A tyrosine on a loop of the target, a DUF5606 domain-containing protein from Bacteroidota, is the landmark of this site. Several side chains of the starting nanobody gather around it, while two CDR3 phenylalanines lie against a largely hydrophobic patch nearby. All structures and outcomes here are computed predictions, and none has been tested experimentally.

Target sequence: MSLEKVLAISGKPGLYELLVQTRTGFIAESLADGKKSTVGLRNNVSLLSEISIYTYNEEVKLFEVFRNIAAKENNGEAISHKEDNPTLVAYFREVLPEFDEERVYVSDIKKVLNWYNIIQRRGLIAEAFSATATETEAK

Starting nanobody: QVQLVESGGGLVQAGDSLRLSCAASGRSFSQLDMGWFRQAPGKERERVASIAVEDNEIDYADSVKGRFTISRDNAKRTLYLQMNTLKPEDTAVYYCAARQFFSRFYWGQGTQVTVSS

Computed backbone of the complex, before any changes:
Amino acid sequence: MSLEKVLAISGKPGLYELLVQTRTGFIAESLADGKKSTVGLRNNVSLLSEISIYTYNEEVKLFEVFRNIAAKENNGEAISHKEDNPTLVAYFREVLPEFDEERVYVSDIKKVLNWYNIIQRRGLIAEAFSATATETEAK
Amino acid sequence: QVQLVESGGGLVQAGDSLRLSCAASGRSFSQLDMGWFRQAPGKERERVASIAVEDNEIDYADSVKGRFTISRDNAKRTLYLQMNTLKPEDTAVYYCAARQFFSRFYWGQGTQVTVSS
Repeated sequence: MSLEKVLAISGKPGLYELLVQTRTGFIAESLADGKKSTVGLRNNVSLLSEISIYTYNEEVKLFEVFRNIAAKENNGEAISHKEDNPTLVAYFREVLPEFDEERVYVSDIKKVLNWYNIIQRRGLIAEAFSATATETEAK
Repeated sequence: QVQLVESGGGLVQAGDSLRLSCAASGRSFSQLDMGWFRQAPGKERERVASIAVEDNEIDYADSVKGRFTISRDNAKRTLYLQMNTLKPEDTAVYYCAARQFFSRFYWGQGTQVTVSS
């Protein structure tokens, strides 16, 4: 499974794998239970590969934030997204010190940590960083 | 695509209350993160209150905690801001904002709130 095909759907918990792109929408598979479903063009859908996080300077790609978490945790799990808000904010400051605290909601931080842990529990963190980091560093 | 229209602004005296409304049109109102921002003359736009889709998590700027209450009514596709115990420093143009996840905010055109001392 490629992280480039991983979706978040607004209002739906968890993450999904894009299986088939159709003229009217998508067929996606839940990473939680493997169930396939049709997702229409009217759904608020985002590819994780295209998400960026606001900072006071330039936006940073979500996968770069995941790389920072992976480095901090030695490819292990991040803290739970269920921690209290001050703990979550302090953790995120360590991971992305310049994040824009006016535009980045605590709920965004919770999403980032939850999504990282879903991907990490699927064994995809080491695989994704090894392949992506090798290609980037070879340049 | 989302269109946002604020209403309920006006001129009030310190200590008064005011309720702002934001009517949303377009898709998926219940699936958008929403919030209120404000911009006073000569200042940058700042977040006042937010309500996230997941868990209906609500967050407030420290300057308004205990005085302002954000809520939404999905059936009416409307976001609200109840502003109590208004102070002159609350004077600003108030903007309704919505977004899908980390996407750029959709903004309303704003409604003026002026609090005289």

Numbering runs sequentially along each chain and follows no antibody scheme. Mutations are always in the binder, and each variant is built from and compared with the reference, meaning the best design so far.

The first variant combines p.Ser50Asp in CDR2 with p.Arg99Val in CDR3. Both original residues rest on that target tyrosine, Tyr105, and Arg99 also forms a salt bridge with the target's Asp108 and a hydrogen bond to its Arg103 backbone. The variant scores below the start. The model cannot place it reliably, but adding an acid and removing a base plausibly suits this acidic stretch poorly.

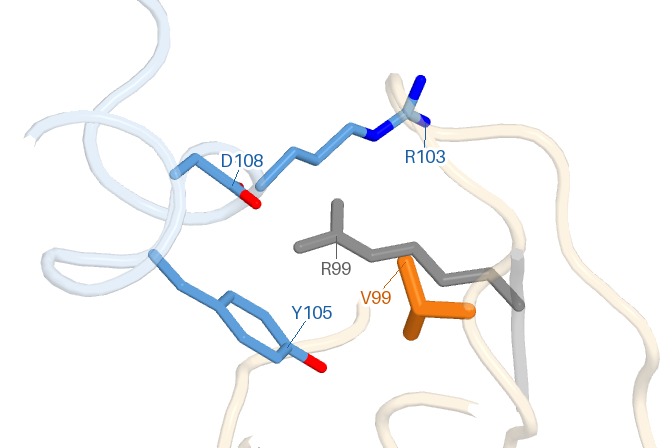
p.Arg99Val, overlaid on the earlier pose, with the old side chain in gray, the new one in orange and target Arg103, Tyr105 and Asp108 in blue. The close-ups each come from a single predicted structure, whose polar contacts are dashed; the description keeps to bonds found in a majority of the models.

Next come p.Ser28Ile in CDR1 and p.Phe101Tyr in CDR3. Ser28 hydrogen-bonds to the backbone of target Arg42, and Phe101 sits among target Ala8, Ile9, Ser10, Ser46, Lys111 and Trp115. This pair is expected to reduce affinity. No dependable pose emerges, so the cause could be the missing serine hydroxyl, an awkwardly buried tyrosine hydroxyl, or both.

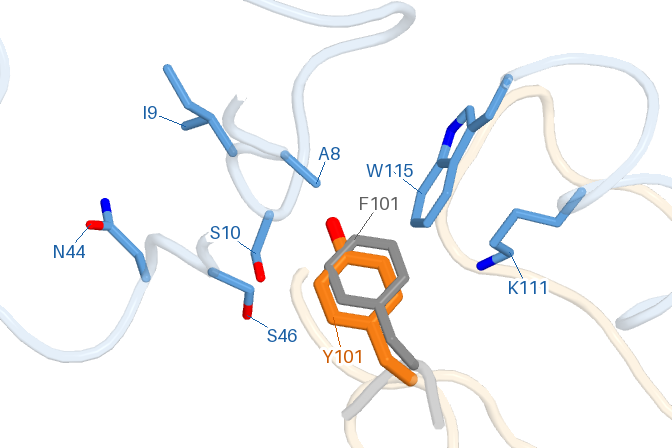
p.Phe101Tyr among target Ala8, Ile9, Ser10, Lys111 and Trp115.

With p.Ser50Lys, the only change is to the serine beside target Tyr105. The result is expected to be a far stronger binder and becomes the reference. Lys50 keeps the tyrosine contact, leans on target Glu102 and hydrogen-bonds to the backbones of Glu102 and Val104. Its long chain probably delivers an amine to carbonyls that serine cannot reach. Binder Asp33 and Met34 now also engage Tyr105, and binder Phe37 meets target Arg103, although some packing by binder Gln31, Arg47 and Gln100 is lost.

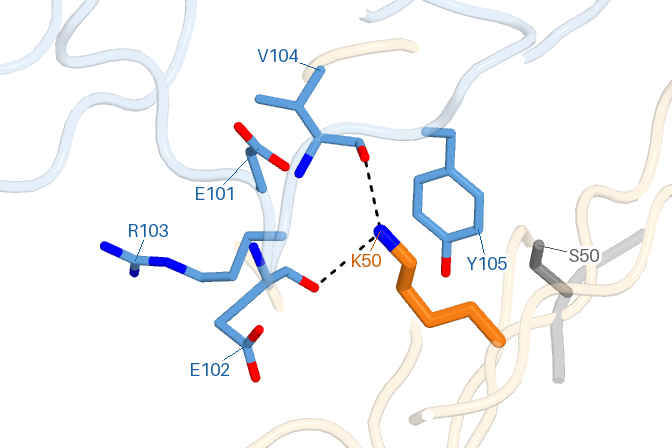
p.Ser50Lys beside the target loop from Glu101 to Tyr105.

On that background, p.Ser103Lys replaces a CDR3 serine that only grazes target Tyr54. It scores about level with the reference and is not kept. The lysine merely brushes target Ser46 and Tyr54, suggesting a peripheral position with room to spare.

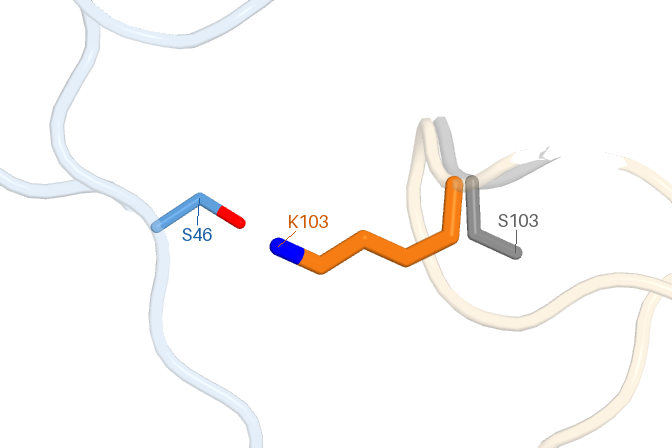
p.Ser103Lys near target Ser46.

Another variant pairs p.Lys50Ser, reverting the lysine that bonds to the target loop, with p.Phe102Met. In CDR3, Phe102 lies against target Ile51, Ile53, Asp108, Lys111 and Trp115. By the model, binding becomes much less likely. Ser50 gives up the backbone hydrogen bonds, and Met102 keeps the ring's neighbors except Ile53. The reversion probably explains much of the drop, leaving methionine's own effect uncertain.

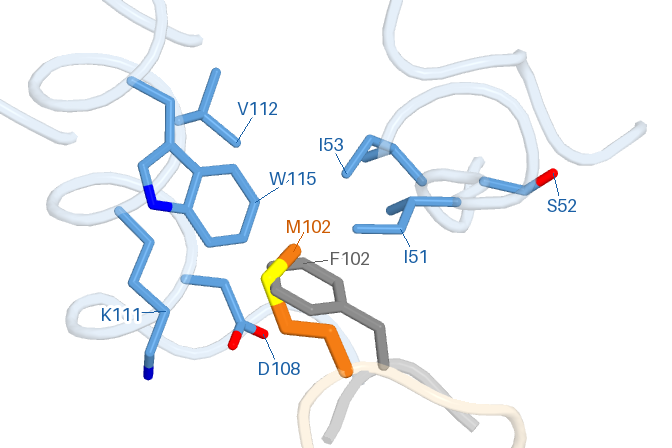
p.Phe102Met with target Ile51, Ile53, Asp108, Lys111 and Trp115.

The mutations p.Glu57Pro and p.Arg104Tyr change two charged residues. Glu57 in CDR2 pairs with target Lys110, hydrogen-bonds to target Asn85 and touches target Val106, while Arg104 in CDR3 pairs with target Glu59. The variant scores far below the reference, and its placement is uncertain. Neither replacement can form a salt bridge, and proline may also strain the CDR2 backbone.

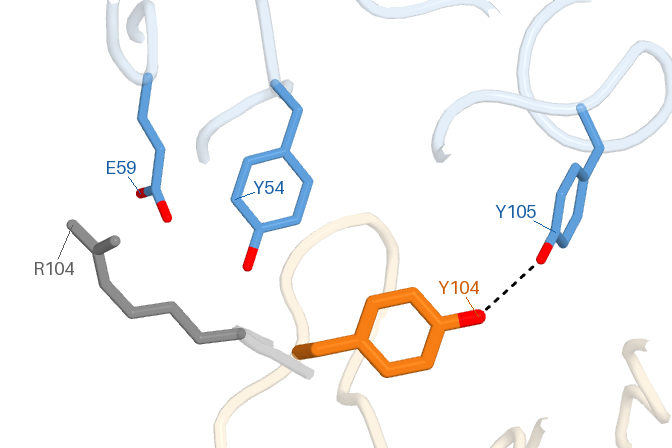
p.Arg104Tyr with target Tyr54, Glu59 and Tyr105.

In CDR2, p.Lys50Arg and p.Ile51Arg alter the lysine bonded to the target backbone and a neighbor that hardly reaches target Tyr105. A much weaker binder is expected. Yet Arg50 retains those hydrogen bonds and adds one to the backbone of target Glu101, while Arg51 stays marginal. Binder Phe37 loses target Arg103, but the contacts do not explain so large a drop.

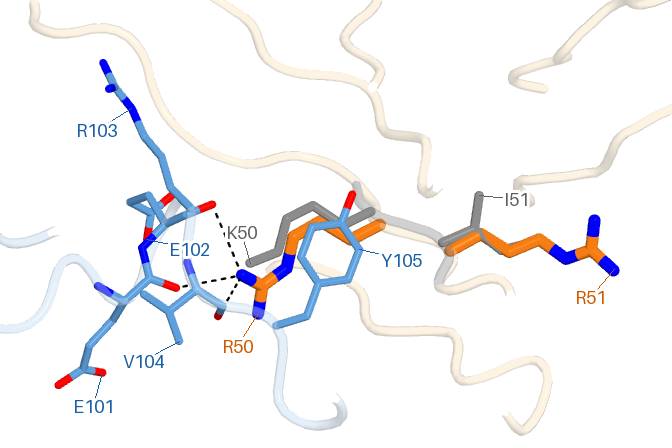
p.Lys50Arg and p.Ile51Arg beside target residues Glu101 to Tyr105.

The single mutation p.Phe105Trp enlarges a CDR3 residue that nestles against target Tyr54, Arg103 and Tyr105 and hydrogen-bonds to Tyr54 through its backbone. Predicted affinity falls sharply. Tryptophan touches and hydrogen-bonds to target Tyr105, but loses the other partners as the nanobody shifts. Binder Gln31 regains target Ser10, while the contacts acquired earlier by binder Asp33, Met34 and Phe37 disappear. The larger ring apparently does not fit the existing arrangement.

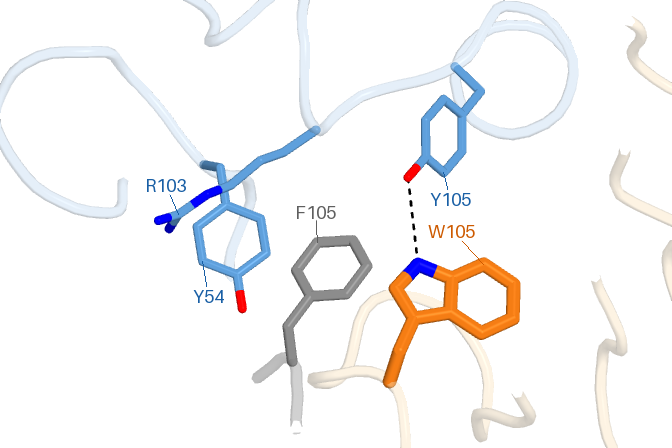
p.Phe105Trp with target Tyr54, Arg103 and Tyr105.

Two tryptophans enter with p.Asp55Trp and p.Phe101Trp. Asp55 in CDR2 forms a salt bridge with target Lys110, and Phe101 now contacts target Ala8, Ser46, Lys111 and Trp115. The model rates this variant less likely to bind. Trp55 lies along target Ser107, Lys110 and Lys111, and Trp101 trades Ser46 for target Ile9 and Ser10. The added packing may not repay the loss of the salt bridge and of binder Phe37's contact with target Arg103.

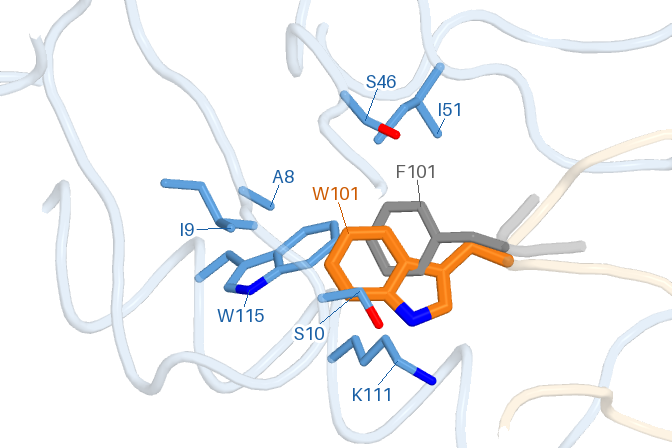
p.Phe101Trp amid target Ala8, Ile9, Ser10, Ser46, Lys111 and Trp115.

The pair p.Asp33Asn and p.Arg99Phe changes two residues that touch target Tyr105. Asp33 in CDR1 sits near the like charge of target Asp108, which is Arg99's salt-bridge partner. Together the mutations are expected to reduce affinity greatly. There is no trustworthy pose to inspect, but any relief of repulsion may be outweighed by losing the arginine's charge.

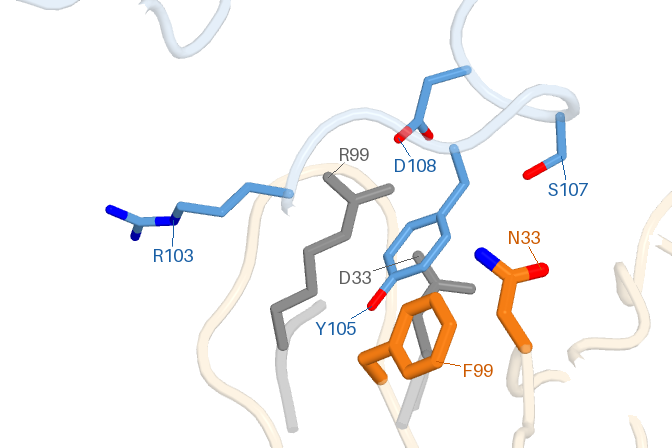
p.Arg99Phe and p.Asp33Asn with target Arg103, Tyr105, Ser107 and Asp108.

Within CDR3, p.Phe101Ser replaces the ring against target Ala8 and Trp115, and p.Arg104Leu replaces the partner of target Glu59. This variant is far less likely to bind, by the model, which settles on no clear binding mode. Giving up hydrophobic bulk and a salt bridge at once is a plausible cause.

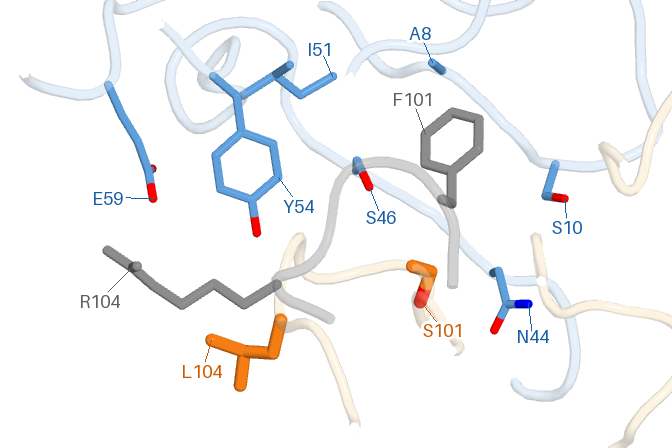
p.Phe101Ser and p.Arg104Leu, overlaid on the earlier pose, with target Ala8, Ser46, Tyr54 and Glu59.

With p.Phe102Tyr, a hydroxyl is added to the ring that meets target Ile51, Ile53 and Trp115. The variant scores below the reference. Tyr102 keeps most contacts but, like methionine, loses Ile53. This greasy recess seems best matched by a plain phenyl ring.

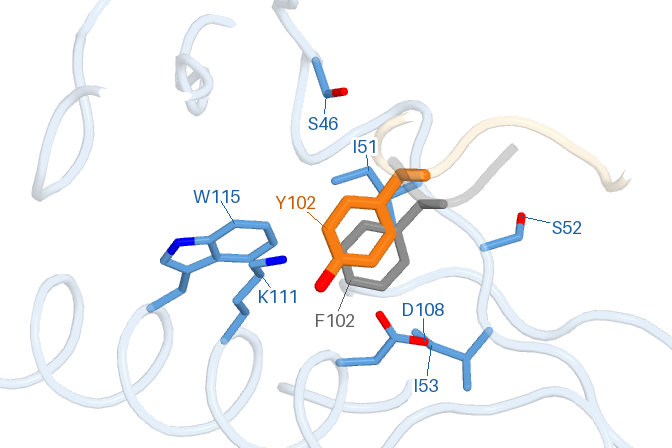
p.Phe102Tyr among target Ile51, Ile53, Asp108, Lys111 and Trp115.

On its own, p.Asp33Thr removes the acid that touches target Tyr105 and lies near target Asp108. It is expected to give a much weaker binder. Thr33 still meets the tyrosine, but binder Lys50 loses its bond to the target's Glu102 backbone, binder Glu57 its bond to target Asn85, and binder Arg99 its packing against Tyr105. Despite the apparent repulsion, aspartate may help position the binder's nearby basic side chains.

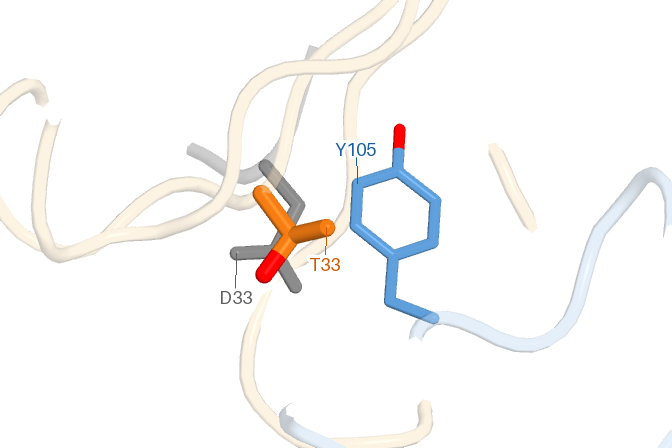
p.Asp33Thr next to target Tyr105.

Two glutamines turn hydrophobic in p.Gln31Leu and p.Gln100Ile. Gln31 in CDR1 hydrogen-bonds to target Asn44, which Gln100 in CDR3 only skims. The pair is expected to enhance affinity, and both mutations join the reference. Leu31 has just a glancing contact with Asn44, and Ile100 has no consistent partner on the target, so the contacts leave this gain unexplained.

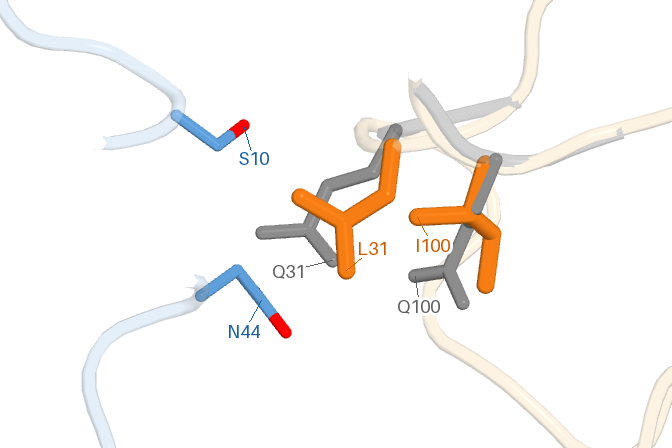
p.Gln31Leu and p.Gln100Ile with target Ser10 and Asn44.

From there, p.Arg99Ile is combined with p.Phe105Trp. Both original residues touch target Tyr105, with Arg99 also pairing with target Asp108 and Phe105 reaching target Tyr54 and Arg103. The variant scores far below the reference and cannot be positioned with confidence. Tryptophan was already unfavorable alone, and removing the salt bridge may add to the cost.

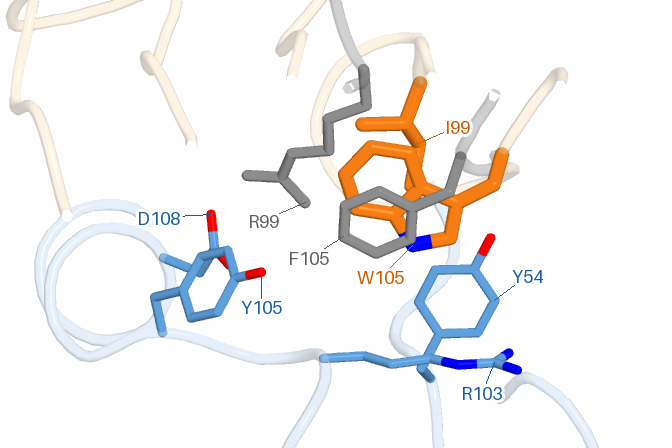
p.Phe105Trp and p.Arg99Ile with target Tyr54, Arg103, Tyr105 and Asp108.

The same two neighbors of target Tyr105 change in p.Arg99Tyr and p.Phe105Asp. Binding is again much less likely, by the model, and the pose is unresolved. Presumably a ring at position 99 cannot make up for losing both the positive charge there and the ring at 105.

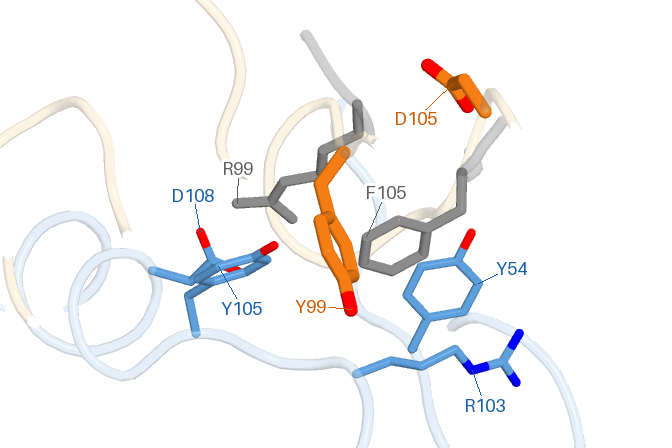
p.Phe105Asp and p.Arg99Tyr, overlaid on the earlier pose, with target Tyr54, Arg103, Tyr105 and Asp108.

Another CDR3 pair is p.Phe101Met and p.Ser103Lys. Phe101 contacts target Ala8, Ser46, Lys111 and Trp115, while Ser103 scarcely reaches target Tyr54. This variant is expected to be a stronger binder and becomes the reference. Met101 exchanges Ser46 for target Ser10, and Lys103 stays at the fringe. Binder Leu31 settles against target Ser10 and Asn44, though binder Phe105 loses its hydrogen bond to Tyr54 and binder Arg27 approaches the like charge of target Arg42. Since p.Ser103Lys alone made little difference, a better fit by the flexible methionine is plausible, but that test used an earlier background.

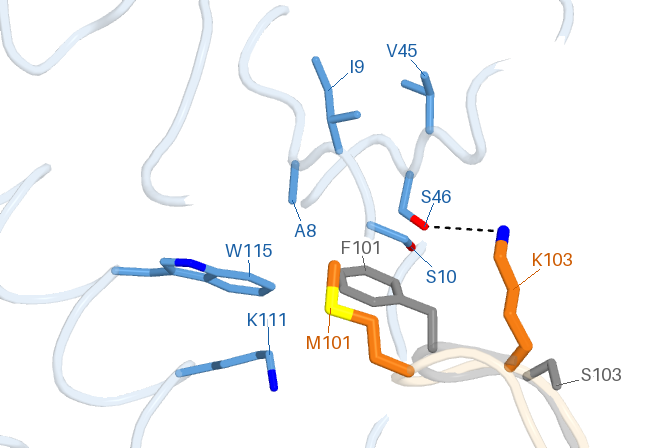
p.Phe101Met and p.Ser103Lys with target Ala8, Ser10, Val45, Ser46, Lys111 and Trp115.

In CDR2, p.Lys50Ser and p.Glu57Ala shorten the lysine bonded to the target's Glu102 and Val104 backbones and the glutamate that holds target Asn85 and Lys110. A large reduction in affinity is expected. Ser50 keeps only target Tyr105, Ala57 makes no lasting contact, and binder Arg47 loses its salt bridge to Glu102. Binder Met34 and Arg99 also let go of Tyr105, suggesting that the removed polar contacts help hold the wider interface together.

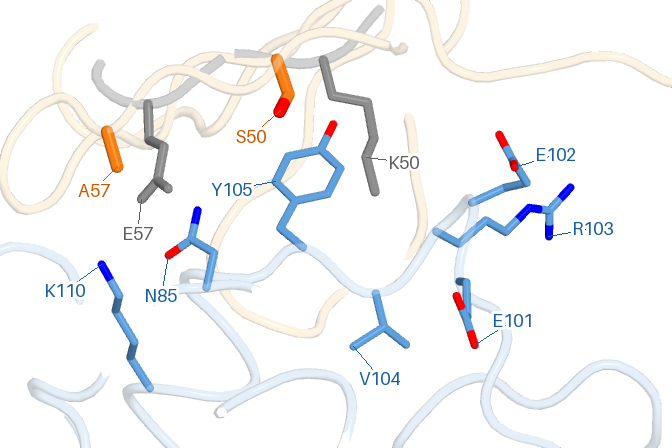
p.Lys50Ser and p.Glu57Ala with target Asn85, Glu102, Val104, Tyr105 and Lys110.

The best design overall carries p.Gln31Leu, p.Ser50Lys, p.Gln100Ile, p.Phe101Met and p.Ser103Lys. It scores far above the start, and its interface is predicted with confidence.

Final nanobody: QVQLVESGGGLVQAGDSLRLSCAASGRSFSLLDMGWFRQAPGKERERVAKIAVEDNEIDYADSVKGRFTISRDNAKRTLYLQMNTLKPEDTAVYYCAARIMFKRFYWGQGTQVTVSS

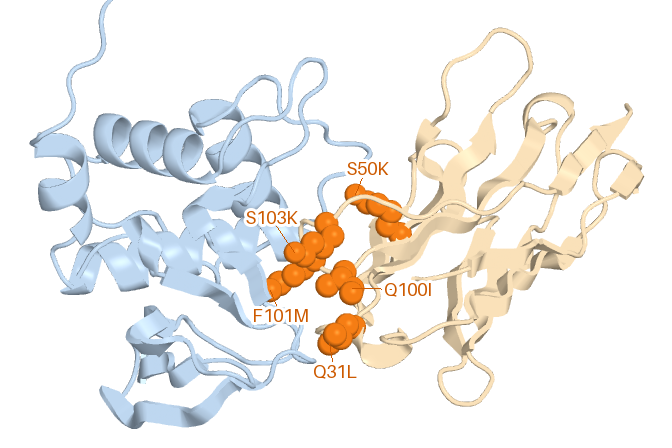
The final complex, with the target in pale blue, the binder in pale orange and side chains that differ from the start as orange spheres.

The predictions favor a binder that surrounds target Tyr105 and hydrogen-bonds to the backbone of its loop. Lysine at binder position 50 is the clearest single gain, with binder Asp33, Arg99 and Phe105 also lining the tyrosine. Against the patch around target Trp115, the model prefers phenylalanine at 102 and a medium-sized hydrophobic residue at 101, methionine in the best design. Around this core, complementary charges pair binder Arg47 with target Glu102, binder Arg99 with target Asp108, and the binder's Glu54, Asp55 and Glu57 with target Lys110 or Lys111.

Single mutations argue against tryptophan at binder position 105, tyrosine at 102, and swapping Asp33 for threonine just because its charge looks misplaced. Paired mutations, where blame is less certain, also argue against shortening Lys50, putting a small polar residue or a larger ring at 101, and removing the binder's charges at 55, 57, 99 or 104.